# What the Pam3 plug protein gp18 asks of a nanobody

The target is the cyanophage baseplate Pam3 plug gp18 domain-containing protein.

Target sequence: MSDVIVVASDRAEHTIRKRLDGVPYRVHLQWNTRAEHWTLGLALDDGTVLFDGAALRVGHDMLRQYVGASFPPGAIVAVDTSGRKRDPGRYDLTNGRVQIVYLTAAEVAAAGGD

Starting nanobody, numbered straight along the chain: QVQLVQSGGGLVQAGGSLRLSCAASVRISPAYQLGWYRQAPGKQRELVADILNDIVINYADSGKGRFTISRDNAKNTVYLQMNRLKPEDTAVYYCHAEDVLRPGLEAWGQGTQVTVSS

Structure prediction before any mutation:
Amino acid sequence: MSDVIVVASDRAEHTIRKRLDGVPYRVHLQWNTRAEHWTLGLALDDGTVLFDGAALRVGHDMLRQYVGASFPPGAIVAVDTSGRKRDPGRYDLTNGRVQIVYLTAAEVAAAGGD
Amino acid sequence: QVQLVQSGGGLVQAGGSLRLSCAASVRISPAYQLGWYRQAPGKQRELVADILNDIVINYADSGKGRFTISRDNAKNTVYLQMNRLKPEDTAVYYCHAEDVLRPGLEAWGQGTQVTVSS
């Protein structure tokens, strides 16, 4: 089912293990101080990097441009719970204003009925 | 295009309850973030509550503990249960839907007046 990728501390870098549609991945989150934004990356559980350094933006499926059997079949989206639709600042992942959500393959397929 | 039709609302005495409903013209998929906003005269529209797929639920402080957002996917409807209403809750309430997978694909309901008398 859909899940929240929980950021448990105020560190500037996190590697979080998550099962996405039943397959284990490593989610890499890093604050880029110069660009003033978070980046998201994804690796297989064995450490094989699929992508890294993608700017984390509200309203974007972080997986949209990546295709192939190694990628999770669902979507990763950043959701602004304040209604303002602003990308997460340095502390917005831990304070919950922005939450990173995995939508499963089944949920994405159900959404395709515009 | 998602179209949202609101019902509920009206005049209620302080301490009372109302349930607002918002029905969508199409299936509300798990990718829709659904929400309720309100606007009192002379104030900016403010978020009251939002919900994504039953796992991301947020309430503004003004209604936390008194208001409950819920969705019924079979009826394509989102609800706002408002309990222990106060005169300060008087406003026009709007439902909102946005597809988090397709930014900019959003809709607003027509608005419904809630008036809480003392």
């Amino acid at each position: 089912m859909s899940d929240v990728i929980v950021v448990a501390s105020d560190r500037a870098e996190h590697t979080i293990r998550k099962r996405l549609d039943g397959v284990p991945y490593r989610v890499h989150l890093q604050w880029n101080t110069r660009a003033e934004h978070w980046t998201l990356g994804l690796a297989l559980d064995d450490g094989t990097v699929l992508f890294d350094g993608a700017a984390l933006r509200v309203g974007h499926d972080m997986l949209r441009q990546y295709v192939g059997a190694s990628f999770p079949p669902g979507a990763i989206v950043a959701v602004d719970t304040s209604g303002r639709k602003r990308d997460p600042g340095r502390y917005d992942l831990t304070n919950g204003r922005v939450q990173i959500v995995y939508l499963t393959a089944a949920e994405v397929a159900a959404a395709g009925g515009d | 295009q998602v179209q949202l039709v609101q019902s509920g609302g009206g005049l209620v005495q302080a301490g009372g309850s109302l349930r607002l409903s918002c029905a969508a013209s199409v299936r509300i998929s798990p990718a829709y973030q659904l929400g309720w906003y309100r606007q009192a005269p002379g104030k900016q529209r403010e978020l009251v509550a939002d919900i994504l797929n039953d796992i991301v639920i947020n309430y503004a402080d003004s209604g936390k503990g008194r208001f409950t957002i819920s969705r019924d996917n079979a009826k394509n409807t989102v609800y706002l249960q408002m309990n222990r209403l106060k005169p300060e809750d008087t406003a026009v309430y709007y439902c909102h839907a946005e597809d988090v997978l397709r930014p900019g694909l959003e809709a607003w309901g027509q608005g419904t007046q809630v008036t809480v008398s003392s």

Every structure and every binding outcome described here is computed, not measured.

## The third loop and its partners

Q: D99, in the binder's third loop (CDR3), has no steady contact with the target. What happens with D99→N, which keeps the size about the same but removes the negative charge?

A: The change is favored by the calculation, and N99 joins the incumbent. The new side chain makes only a light touch on the target's A111, so contacts explain little. A likely reason is charge: the target's acidic D114 belongs to the same surface, and an aspartate there would be repelled by it.

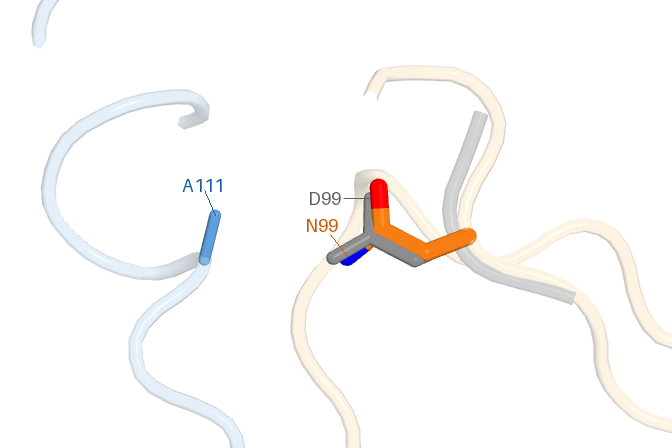
D99→N beside the target's A111, with the old side chain in gray, the new one in orange and the target in blue. Dashes in these pictures mark polar contacts in a single prediction; the description keeps to bonds found in a majority of the models.

Q: Now three changes at once: R27→H + V56→H + L101→M. In the binder's first loop (CDR1), R27 has no steady partner. In the second (CDR2), V56 lies against the target's Q99. In the third, L101 sits against D61 and L103 of the target. How does the variant do?

A: It is predicted to bind far more weakly, and the incumbent stays. The model finds no placement it trusts, so there are no new contacts to read. V56→H does put a polar ring where a greasy side chain was, which may hurt, but nothing here separates the three changes.

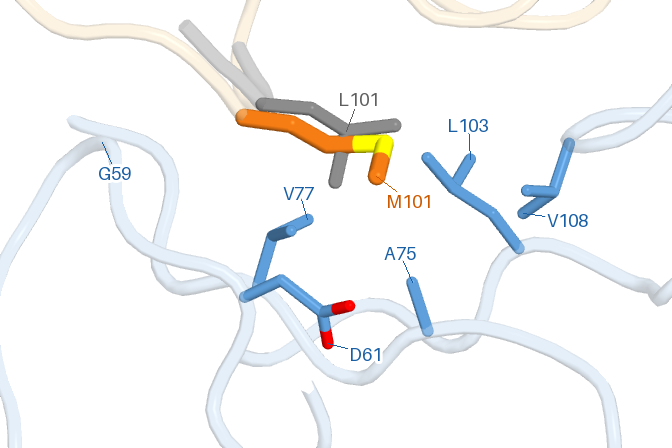
L101→M, with G59, D61, A75, V77, L103 and V108 of the target.

Q: P103, also in the third loop, rests on the target's G59. Proline has no backbone N–H to offer a hydrogen bond. What does P103→G do?

A: Computed binding goes up, and G103 is carried forward. The side-chain contact gives way to a hydrogen bond between the backbones of G103 and the target's G59. Glycine probably helps because it frees the backbone to pair in a way proline restricts.

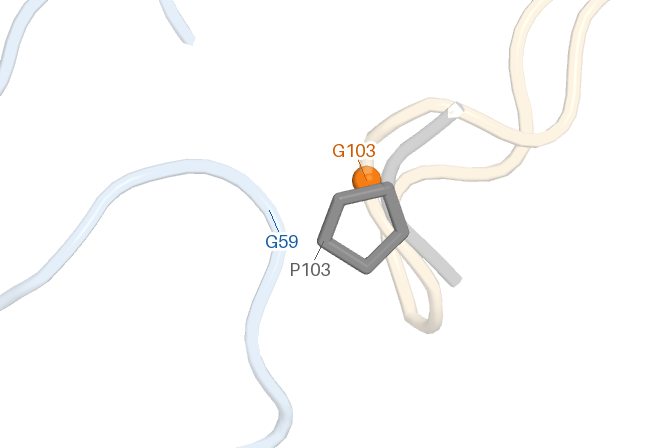
P103→G next to the target's G59.

## The first loop, and the third loop again

Q: Q33, in the first loop, uses its side chain to hydrogen-bond the backbone of the target's D80. Can a larger aromatic residue take over, as in Q33→Y?

A: The calculation strongly disfavors it, and Q33 remains. No trustworthy pose emerges, so the contacts cannot say why. The tyrosine ring is bulkier than glutamine, and the likeliest problem is that it does not fit where the smaller polar chain did.

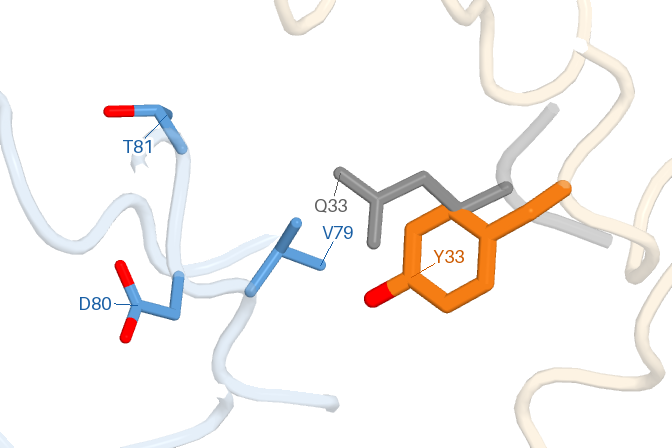
Q33→Y, with V79, D80 and T81 of the target.

Q: G104 has no steady contact with the target. Does G104→E, which adds both length and negative charge, find it a partner?

A: No partner appears, and the variant is predicted to bind more weakly, so G104 stays. E104 itself touches nothing steadily. Nearby, L101 gains a contact with the target's V77, but G103 loses its backbone hydrogen bond to G59. That loss may be what costs the variant.

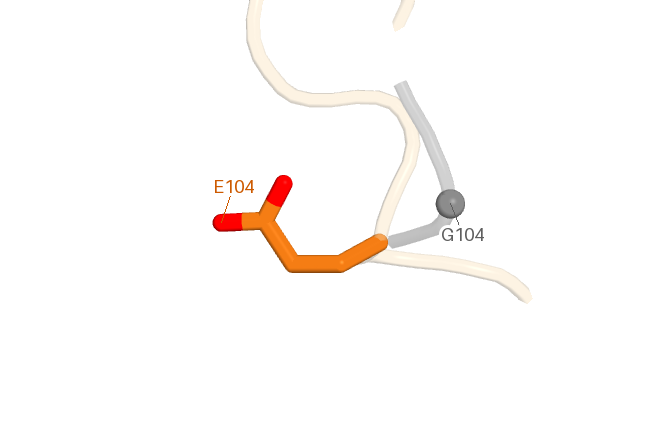
G104→E, where no target residue is close enough to be drawn.

Q: Next comes Q33→R + E98→S + N99→S. Before the changes, Q33 bonds to the D80 backbone, E98 lies along the target's K85 and forms a salt bridge with it, and N99 lightly meets D114. What survives?

A: Computed binding drops sharply, and the incumbent is kept. R33 still reaches the D80 backbone, but S98 has no steady contact and S99 only brushes A111. The whole pose shifts: the binder's N53 loses its hydrogen bond to the target's E107, while V100 gains a contact with V79. Serine offers K85 neither a charge nor much side chain to lie against, which may matter, though the three changes cannot be told apart.

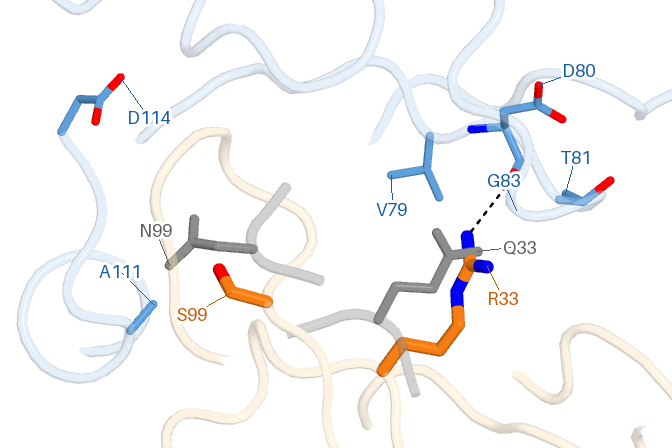
Q33→R and N99→S, with V79, D80, T81, G83, A111 and D114 of the target.

Q: L105, late in the third loop, makes slight contact with the target's D114. Does L105→V, a modest trim, change much?

A: Hardly anything: the prediction is about level, and L105 stays. V105 loses the slight contact. A greasy side chain has little to gain from a charged aspartate, so the loss is probably cheap.

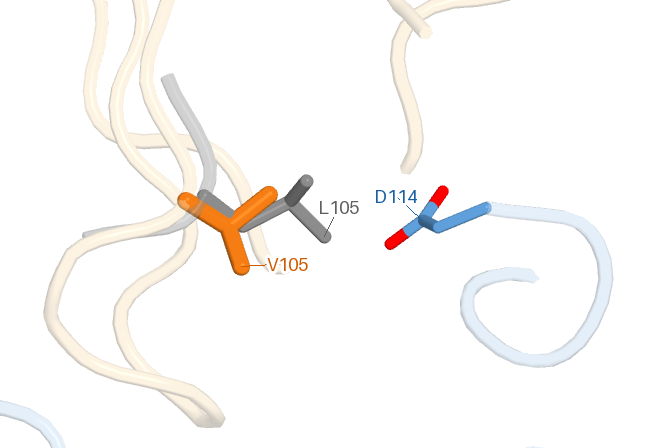
L105→V near the target's D114.

Q: S29, in the first loop, sits against the target's A111. Would a greasier residue do better there, as in S29→L?

A: The calculation sees no real difference, and S29 is retained. L29 covers both A110 and A111, yet the extra contact earns nothing visible. Leucine also gives up serine's ability to hydrogen-bond, which may offset the gain.

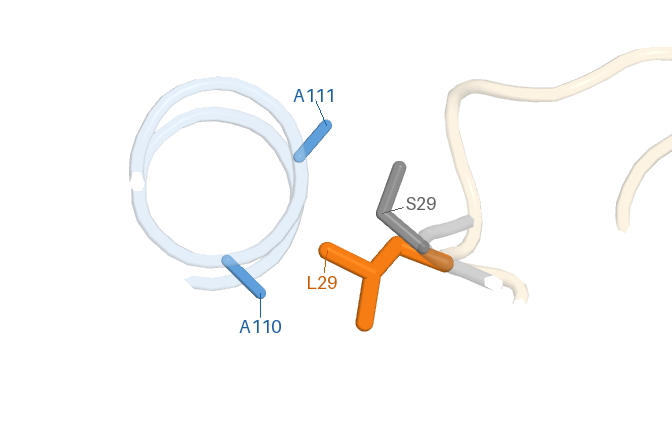
S29→L against A110 and A111 of the target.

## Valine and arginine in the third loop

Q: V100 lies against the target's V77. The target's K85 is also within reach of this loop. Is V100→E a good trade, giving up grease for charge?

A: It is disfavored by a wide margin, and V100 stays. E100 does form a salt bridge with K85, but it gives up the contact with V77. The likely reason is that a charged group is costly to bury among hydrophobic residues, and one salt bridge does not repay it.

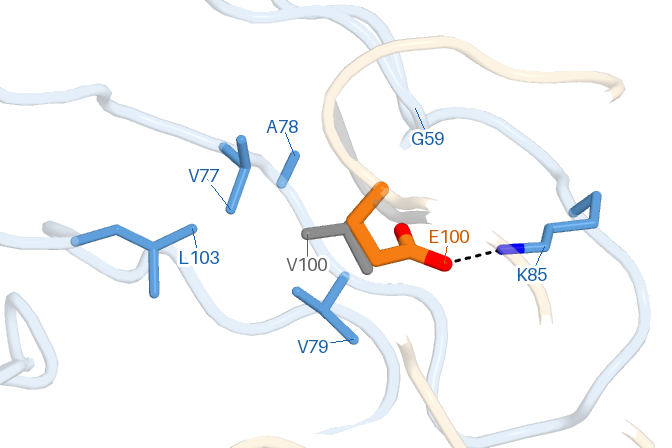
V100→E, with G59, V77, A78, V79, K85 and L103 of the target.

Q: R102 makes only a slight contact with the target's G59. Does R102→S, which removes its length and positive charge, matter?

A: It does: the variant is predicted to bind more weakly, and R102 remains. S102 still touches G59 lightly, so the listed contacts do not explain the result. Losing a positive charge on a surface that includes the acidic D114 is a possible cause.

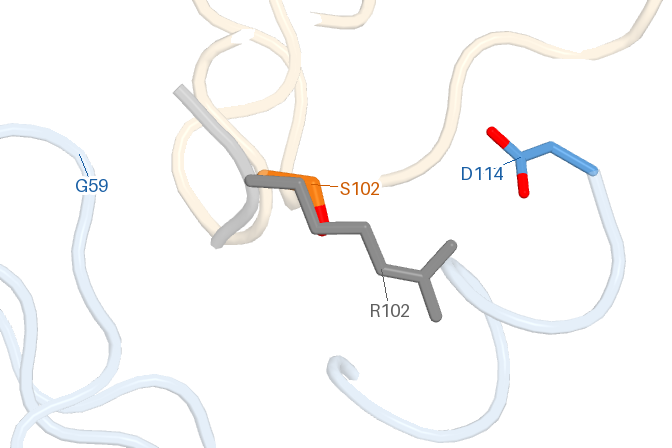
R102→S, with G59 and D114 of the target.

## The second loop at position 58

Q: N58, in the second loop, rests on the target's T81 and hydrogen-bonds its backbone. N99 and L105 both meet D114 lightly. What does N58→H + N99→H + L105→I bring?

A: Computed binding is essentially unchanged, and the incumbent holds. H58 keeps both of N58's interactions, H99 gains a hydrogen bond and closer contact with D114, and I105 loses its touch. R27 and S29 also pick up hydrogen bonds, to the A110 backbone and to D114. Why these gains do not register is unclear from the contacts, and they may be offset by costs that contacts do not show.

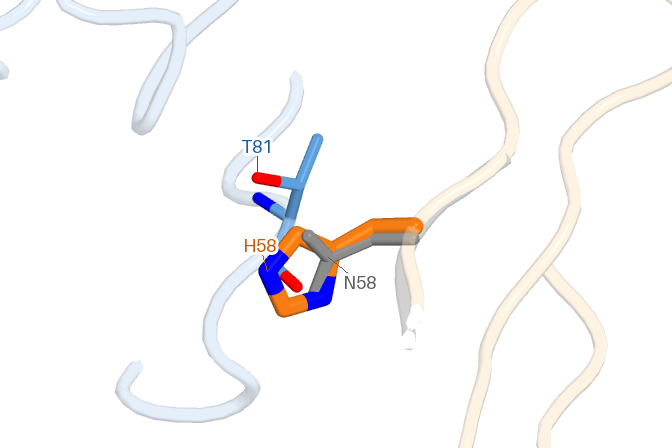
N58→H at the target's T81.

Q: What if the same asparagine changes alone, to a smaller residue, in N58→T?

A: The two come out about even, so N58 is kept. T58 still rests on T81 but loses the hydrogen bond to its backbone. That bond is probably worth little here.

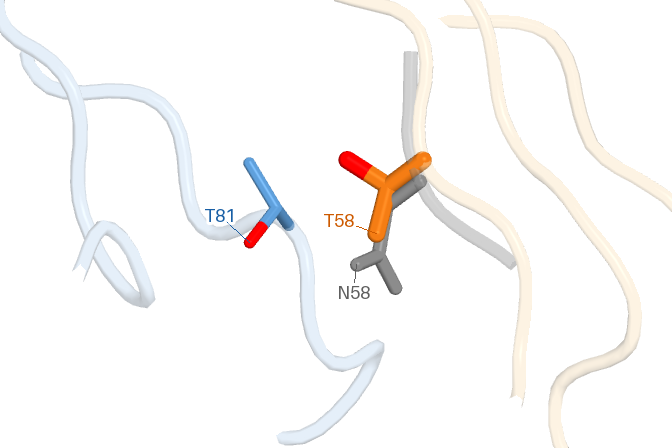
N58→T at the target's T81.

## Leucines of the third loop

Q: L101 sits against D61 and L103 of the target. If grease helps here, would more of it help further, as in L101→W?

A: Computed binding falls a long way, and L101 stays. W101 actually meets more of the target, adding H60, V77, V108 and A111, while V100 gains V79. The likely trouble is size: a large ring may have to strain its surroundings to fit.

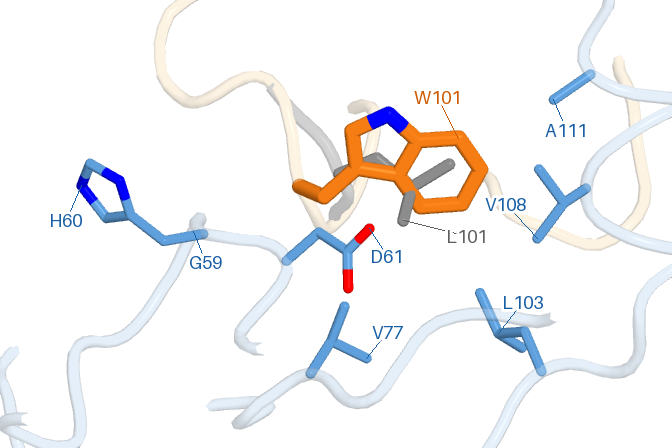
L101→W, with G59, H60, D61, V77, L103, V108 and A111 of the target.

Q: L105 still has only its light touch on D114. What if the side chain goes entirely, in L105→G?

A: This variant is predicted to bind more weakly, and L105 is retained. G105 loses the touch, but so does V105, at no clear cost, so that contact is not the explanation. Glycine may simply leave the loop too flexible.

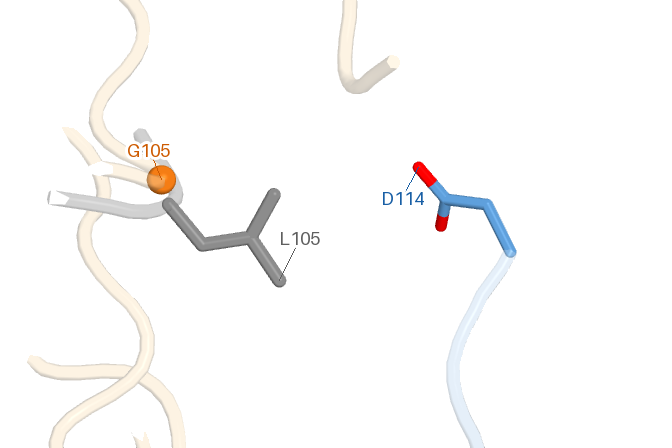
L105→G near the target's D114.

## Second and third loops together

Q: I55→V + E98→I + G104→E changes both loops. I55 lies against S2, D3 and V4 of the target, E98 packs along K85 and forms a salt bridge with it, and G104 has no steady contact. What does the set do?

A: It is favored, and all three changes enter the incumbent. V55 has no steady contact, I98 still lies against K85 without the salt bridge, and E104 touches K85 lightly. Elsewhere, R27 gains a salt bridge with D114 and a hydrogen bond to the A110 backbone, and S29 gains a hydrogen bond to D114. L47, D50 and L52 each lose a contact. The new pairing of opposite charges at D114 may outweigh those losses, but no single change can take the credit.

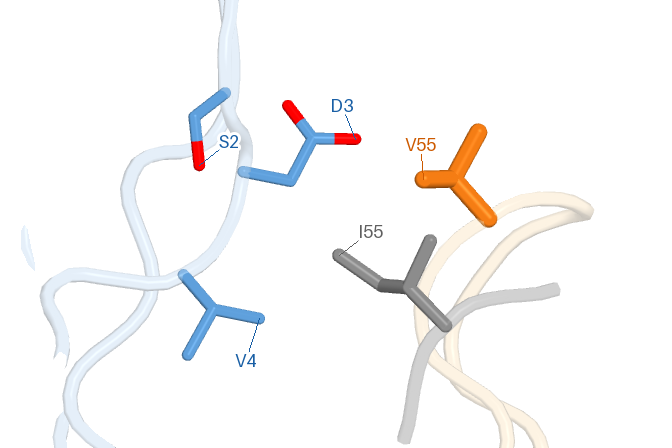
I55→V, with S2, D3 and V4 of the target.

Q: And Y32→I + D50→Y + L52→A? Y32 lightly touches D114, D50 lightly touches T81, and L52 lies against V101.

A: The calculation disfavors it heavily, and the incumbent stands. I32 has no steady contact, Y50 settles on T81, and A52 only grazes V79. The first loop also loses R27's bond to the A110 backbone, S29's bond to D114 and P30's contact with A110. Alanine is probably too small to fill leucine's place, though the changes are not separated.

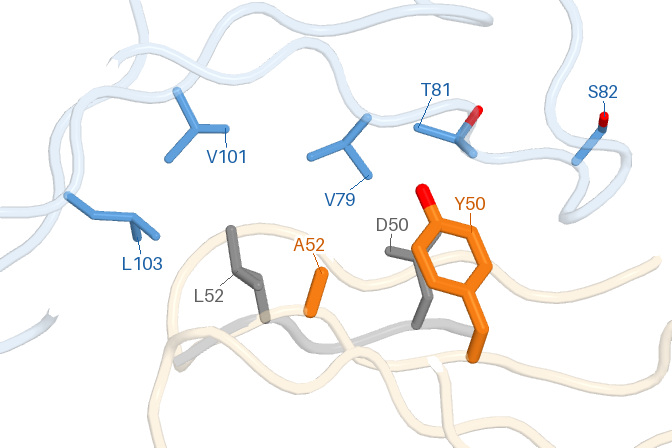
D50→Y and L52→A, with V79, T81, S82, V101 and L103 of the target.

## The whole interface

The overall best carries D99→N, P103→G, I55→V, E98→I and G104→E, and is predicted to bind far more tightly than the start.

Best design: QVQLVQSGGGLVQAGGSLRLSCAASVRISPAYQLGWYRQAPGKQRELVADILNDVVINYADSGKGRFTISRDNAKNTVYLQMNRLKPEDTAVYYCHAINVLRGELEAWGQGTQVTVSS

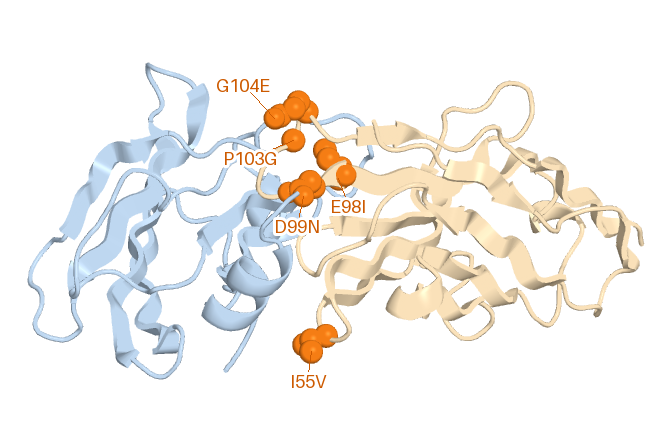
The whole final complex, with the target in pale blue, the binder in pale orange and the changed side chains as orange spheres.

What does this target want from a binder? At its hydrophobic strands, the predictions favor compact greasy side chains: V100 against V77 and V79, L101 against D61 and L103, and L52 against V101. A charge at 100 or a tryptophan at 101 is best avoided.

At D114, they favor partners that are positive or can hydrogen-bond. R27, S29, N99 and R102 all serve there in the final model, and a negative charge at 99 is a poor choice. Near K85, E106 supplies a salt bridge while I98 lies alongside, so position 98 need not be acidic, at least in company with the other changes.

Position 33 suits glutamine, which reaches the D80 backbone, and tyrosine is one to avoid. Position 103 suits glycine, whose backbone pairs with G59. Position 58 is tolerant, and 105 accepts valine but not glycine. Glutamate at 104 depends on context: it is disfavored alone, yet accepted alongside I55→V and E98→I.